Designing a minibinder against archaeal MoaE

The site on this target, the archaeal molybdenum cofactor biosynthesis protein MoaE, poses a mixed chemical problem. It offers aromatic side chains to be covered and a strand edge with backbone groups to be paired, all bordered by polar and charged residues. A binder has to bury the greasy parts while leaving the polar ones satisfied.

Target sequence: MIGIYKKGEIDLYELISSIKDHPNINKAGAIVTFTGIMRGEEADKKVERLKIDSYKEMAEKVLKKIVDEEKGNGIIDIQIVHLIGEFMPGEDLVYVVVLGAHRQECFRTIEKVVNRYKTEAPLWKKEILENGKEYWVNNSHKS

Starting binder, 63 residues: DDRPRVPFEFSVRDRRGEPVWLPAVASLGSSFFVPHDDRIFRVTLDEQGNVSVRRVDPSDFLR

Predicted structure:
């Protein structure tokens, strides 16, 4: 599962179930996941809603490129699903699932994949504050 | 590890060449994508707080 999906189309359970059906599951020793969720507060600002959209075709190509480049060397499969739509605090935005032989490679790989998709994929986010003001925001603080 | 975000404005040029100013909140040393009309821009806020905006073409993602 690699792609851009609307909020509610896919959840983490579906991804974990799918990755456990991998033809090489017998070589696996770990599944490591990252779930990005909406932060409703930062410093003194309260965010009411988050709108996420993308250049879908290009975002999916970038996500597939990241997966292809980060698989191997003990990493059996990688899934990346980014949700788009409108979100409330605490709701899920993105799932990354890494299937690997050993946990240490999974930890290193998931950190790389998360950093890469946040920088490379054409997704954009707009925060809507409780006072109605709207701001474009960055995906990642670490560049 | 997350750096605090700061508010700022950036501009994009519309099809007539006129600046359109848009509000943003981002961390120093970060970049992000913004749509405007049917175009995509990469906005960068550097470590010194300088803002740069670059139009991004679809071919830039297939490199």
């Amino acid at each position: 599962m690699i792609g851009i999906y609307k909020k509610g189309e896919i959840d983490l359970y579906e991804l974990i179930s799918s990755i456990k059906d991998h033809p090489n599951i017998n070589k696996a020793g770990a599944i490591v996941t990252f779930t990005g969720i909406m932060r409703g507060e930062e410093a003194d600002k309260k965010v009411e809603r988050l709108k996420i959209d993308s250049y879908k075709e290009m975002a999916e190509k970038v996500l597939k490129k990241i997966v292809d480049e980060e698989k191997g060397n003990g990493i059996i499969d990688i899934q990346i699903v980014h949700l788009i739509g409108e979100f409330m605090p605490g709701e899920d935005l993105v799932y990354v699932v890494v299937l690997g032989a050993h946990r240490q490679e999974c930890f290193r790989t998931i950190e790389k994949v998360v950093n890469r998709y946040k920088t490379e994929a054409p997704l954009w986010k707009k925060e809507i504050l409780e006072n109605g003001k709207e701001y474009w925001v960055n995906n990642s603080h670490k560049s | 590890d997350d750096r605090p975000r700061v508010p700022f404005e950036f501009s994009v040029r519309d099809r007539r060449g006129e600046p359109v100013w848009l509000p943003a909140v981002a961390s120093l040393g970060s970049s992000f994508f913004v749509p405007h009309d049917d175009r995509i821009f990469r906005v960068t806020l550097d470590e010194q707080g300088n803002v740069s905006v670059r139009r991004v073409d679809p071919s830039d993602f297939l490199r």

At the outset, the binder's second strand pairs with the target's backbone at W136, its third lies across the target's P122, W124 and W136, and its helix meets the target's M58, K61 and V62. All structures and outcomes here come from computation, and none from measurement. Each round makes one change to the incumbent, the best design so far.

Round 1. Against the incumbent, A24G likely ties on binding. The binder's A24, in the second strand, rests on the target's W136, whereas glycine only grazes Y135 and W136. The binder's L22 takes up contact with W136, and its R42 loses a hydrogen bond to the target's T119 backbone. The alanine methyl seems dispensable, perhaps because L22 compensates. The starting design stays.

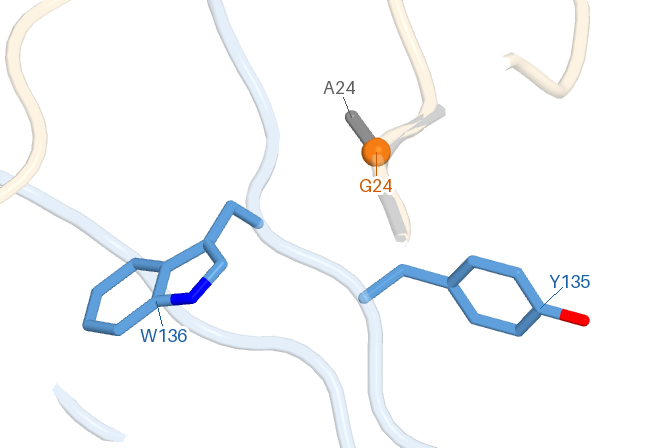
A24G beside the target's Y135 and W136, with the old side chain gray, the new one orange and target residues blue. The close-ups each come from a single predicted structure, whose polar contacts are dashed; a bond that most other predictions lack is treated as absent in the text.

Round 2. With F32L in place, the binder is predicted to underperform the incumbent badly. Its F32, in the third strand, spreads over the target's W136, V137 and N138, and the leucine variant cannot be placed on the target with confidence. Leucine is also hydrophobic, so what is missing is probably the ring's broad, flat surface. F32 is kept.

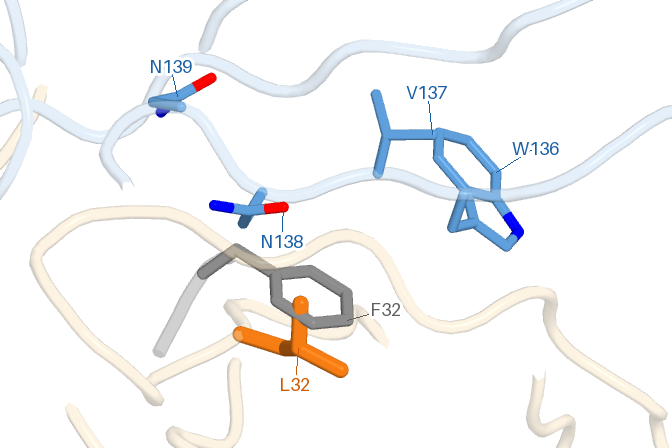
F32L laid onto the earlier design's pose, near the target's W136, V137 and N138.

Round 3. In the V34P variant, predicted recognition of the target is far poorer than in the incumbent. The binder's V34 sits on the target's W136, and with proline no reliable complex emerges. Valine suits a strand, while proline removes a backbone NH and restricts the chain, so the damage may extend to the binder's own sheet. V34 stays.

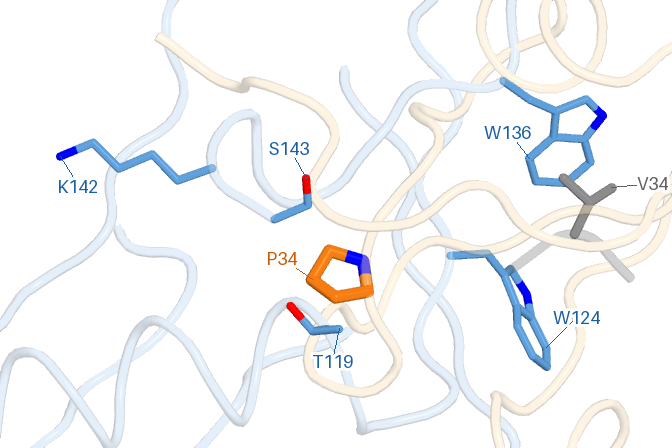
V34P laid onto the earlier design's pose, with the target's W124 and W136 among the residues shown.

Round 4. Against the incumbent, S27D likely wins on binding by a wide margin. The binder's S27, in the loop after the second strand, only brushes the target's N138 and H141. Aspartate hydrogen-bonds to N138 through both backbone and side chain, and lies against H141. The longer side chain, a good hydrogen-bond acceptor, appears to anchor the loop well enough to outweigh the like charge of the target's nearby E42. S27D is carried forward.

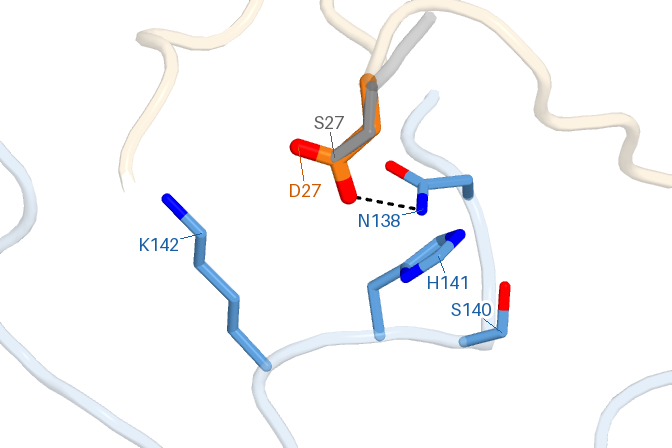
S27D with the target's N138, S140, H141 and K142.

Round 5. With V25L in place, the binder is predicted to outperform the incumbent. Its V25 lies against the target's Y135 and makes a backbone hydrogen bond with W136. Leucine keeps both and also reaches the target's K45, although the binder's A24 eases off W136. The extra reach plausibly buries part of the lysine's hydrocarbon stem without disturbing strand pairing. The incumbent becomes S27D+V25L.

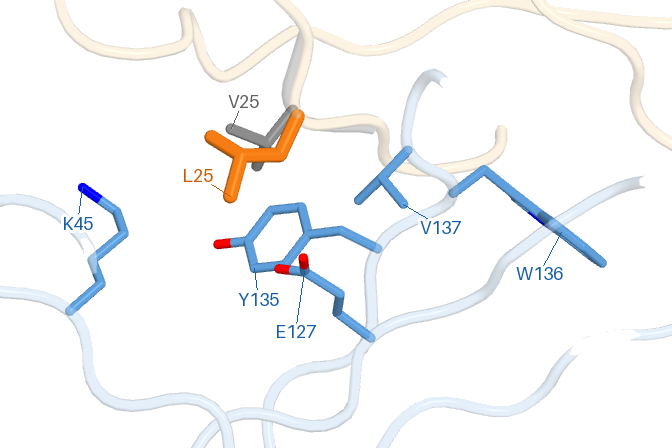
V25L among the target's K45, Y135 and W136.

Round 6. In the R63H variant, predicted recognition is about equal to that of the incumbent. The binder's last residue has only glancing contact with the target's K65, whether arginine or histidine. Removing a positive charge near a lysine might seem helpful, but this terminus is probably too peripheral to matter. The change is not adopted.

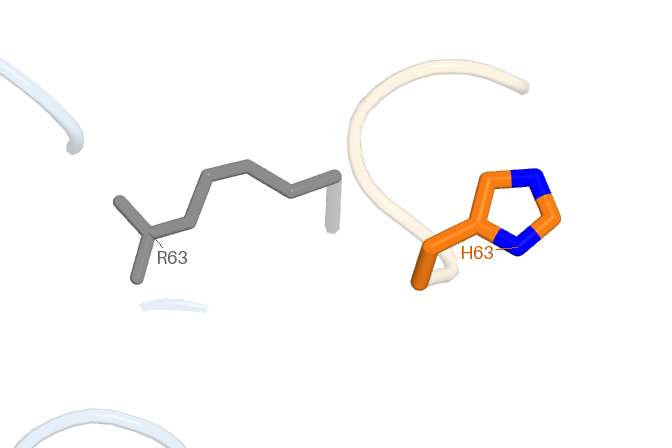
R63H, with the old binder laid onto the new pose and no target residue close enough to draw.

Round 7. Against the incumbent, S30A likely loses heavily on binding. The binder's S30, in the third strand, nestles against the target's N138, and the alanine variant has no trustworthy docked position. That modest contact does not explain so large an effect. The hydroxyl may help organize the neighboring loop, but this is conjecture. S30 is retained.

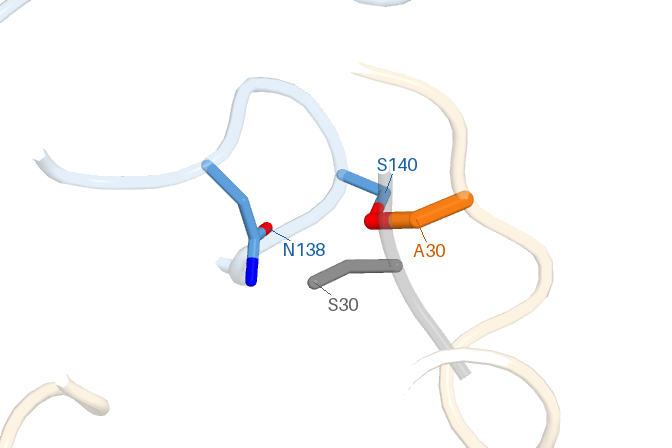
S30A near the target's N138 and S140.

Round 8. With A24V in place, the binder is predicted to fall far short of the incumbent. Its A24 now only skims the target's Y135 and W136, yet valine leaves the binding mode unresolved. Since glycine was tolerated earlier, the likely issue is room: a branched side chain may crowd the paired strands. A weak contact need not mean an empty pocket. A24 stays.

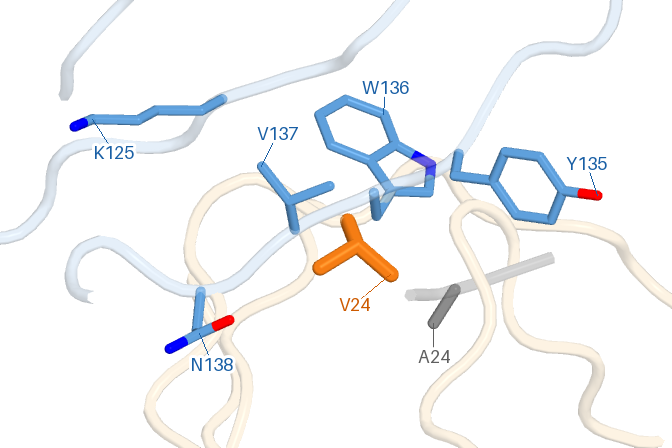
A24V laid onto the earlier design's pose, beside the target's Y135 and W136.

Round 9. In the R5M variant, predicted recognition is much poorer than in the incumbent. The binder's R5, in the N-terminal loop, lies along the target's E42 and forms salt bridges with E42 and E127. Methionine gives these up and settles against the target's H141. It has length but no charge, which suggests that this acidic pair needs a positive partner. R5 is kept.

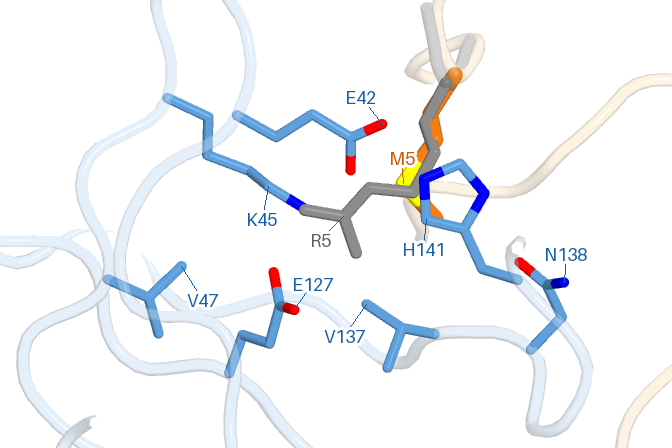
R5M with the target's E42, E127 and H141 among the surrounding residues.

Round 10. Against the incumbent, D27P likely loses on binding. By this stage the binder's D27 both hydrogen-bonds to and rests against the target's N138 and H141. Proline retains only a faint contact with N138, and the binder's S30 also slips off that residue. With neither a carboxylate nor a backbone NH, proline is poorly equipped for this polar patch, and the loss probably outweighs any relief of repulsion from the target's E42. D27 remains.

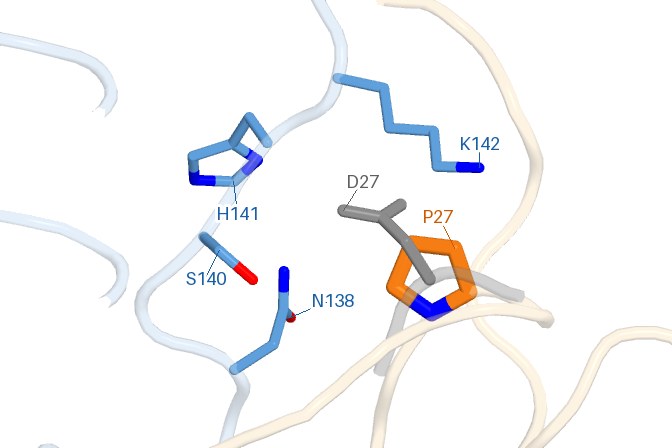
D27P facing the target's N138, S140, H141 and K142.

Round 11. With P35M in place, the binder is predicted to underperform the incumbent by a large margin. Its P35, in the third strand, touches both of the target's tryptophans W124 and W136. Methionine holds only W124, and the binder's L62 loses contact with the target's M58. The compact, rigid proline ring seems to fit the two indoles in a way a flexible chain cannot. P35 stays.

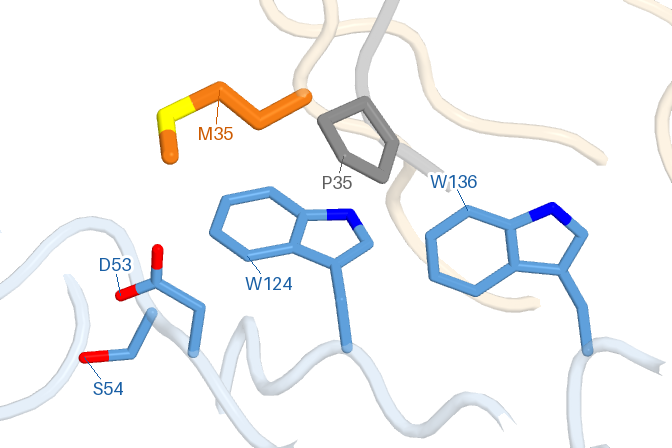
P35M near the target's W124 and W136.

Round 12. In the I40N variant, predicted recognition is far below that of the incumbent. The binder's I40, in the fourth strand, covers the target's Y55 and W124, and asparagine hardly reaches either. A small polar amide is presumably a poor substitute for branched hydrocarbon against two aromatic rings. I40 is retained.

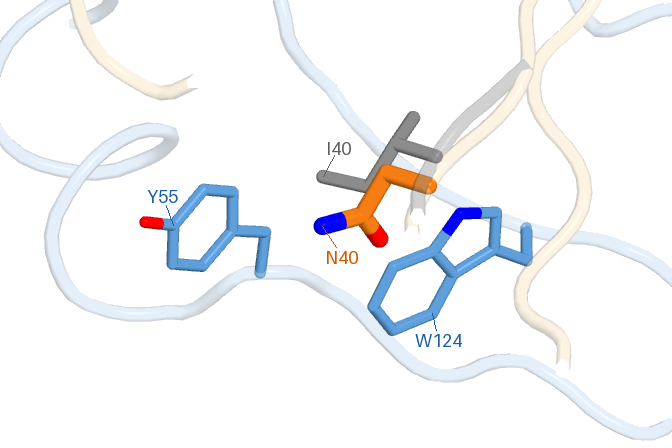
I40N beside the target's Y55 and W124.

Round 13. Against the incumbent, F61Y likely loses on binding. From the binder's helix, F61 fits against the target's M58, V62 and P122. Tyrosine keeps the first two but loses P122, and a restored hydrogen bond from the binder's R42 to the target's T119 backbone does not make up the difference. The added hydroxyl may be awkward in this nonpolar recess and displace the ring. F61 is kept.

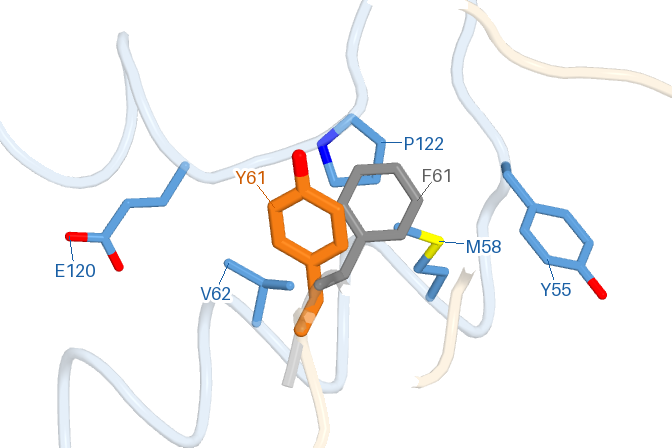
F61Y among the target's M58, V62 and P122.

Round 14. With L25F in place, the binder is predicted to do much worse than the incumbent. Like leucine, phenylalanine contacts the target's K45 and Y135 and keeps the backbone bond to W136. The binder even gains contacts, from its A24 to the target's W136 and its D27 to the target's K142, so the contacts do not account for the loss. Given that leucine beat valine, one reading is a size optimum that the rigid ring overshoots. L25 stays.

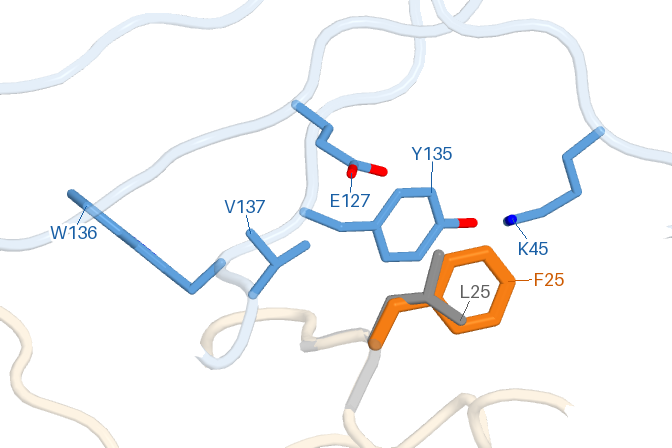
L25F with the target's K45, Y135 and W136.

Round 15. In the F33L variant, predicted recognition is far poorer than in the incumbent. The binder's F33, in the third strand, lies over the target's A121 and P122, and leucine yields no dependable model of the complex. Aromatic rings stack well on proline, and a shorter aliphatic group probably cannot supply that fit. F33 remains.

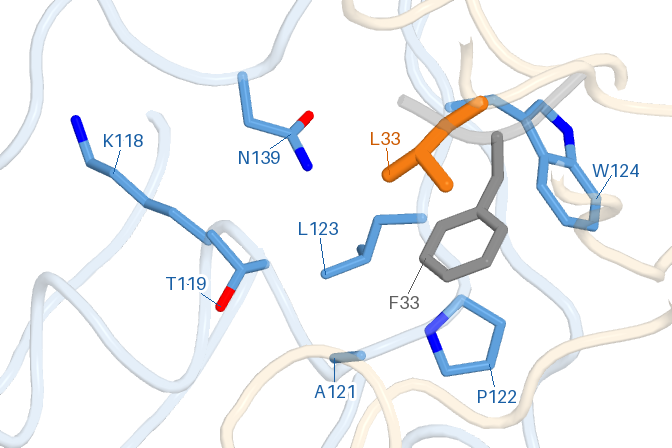
F33L laid onto the earlier design's pose, near the target's A121, P122 and W124.

Round 16. Against the incumbent, S30R likely loses on binding by a wide margin. Serine's contact with the target's N138 gives way to a complex too uncertain to interpret. Both the smaller alanine and the much larger arginine fare badly, so the position may need something both small and polar, although the contacts leave the reason open. S30 is kept.

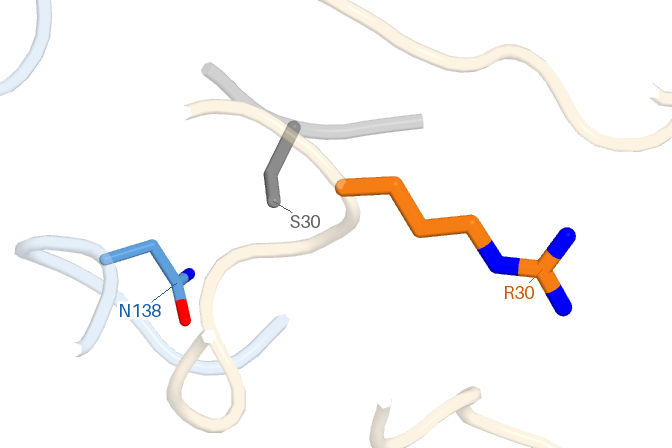
S30R laid onto the earlier design's pose, next to the target's N138.

The best design overall is S27D+V25L, which has a confidently modelled interface and is predicted to bind far better than the start.

Final sequence: DDRPRVPFEFSVRDRRGEPVWLPALADLGSSFFVPHDDRIFRVTLDEQGNVSVRRVDPSDFLR

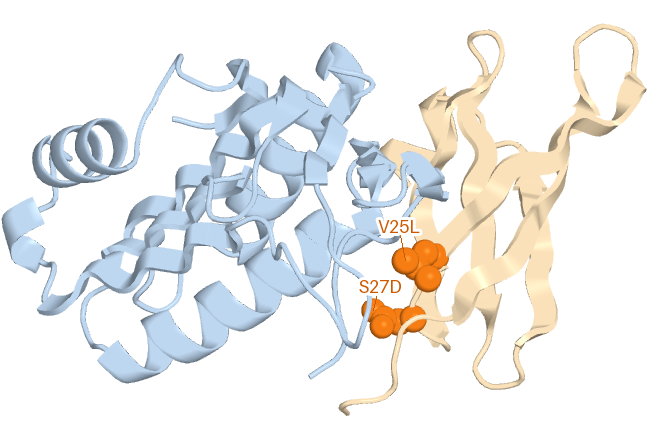
The whole final complex, with the target pale blue, the binder pale orange and the changed side chains, L25 and D27, as orange spheres.

The predictions favor a binder that pairs its backbone with the target's W136, through positions 23 and 25, and covers the surrounding surface with closely fitted side chains. On the binder, that means phenylalanine at 32 and 33, valine at 34, proline at 35 and a hydrophobe such as isoleucine at 40, together covering the target's W136, W124, P122 and Y55. Phenylalanine at 61 suits the recess formed by the target's M58, V62 and P122, and leucine is the best size tried at 25, against the target's K45 and Y135.

At the polar rim, the predictions favor aspartate at binder position 27 for the target's N138 and H141, serine at 30 beside N138, and arginine at 5 for the target's E42 and E127. Binder position 24 should stay small, while 63 accepts histidine as readily as arginine. They disfavor leucine in place of the rings at 32 and 33, proline at 27 or 34, extra bulk at 24 or an aromatic at 25, a flexible chain at 35, added polarity at 40 or 61, and loss of the charge at 5.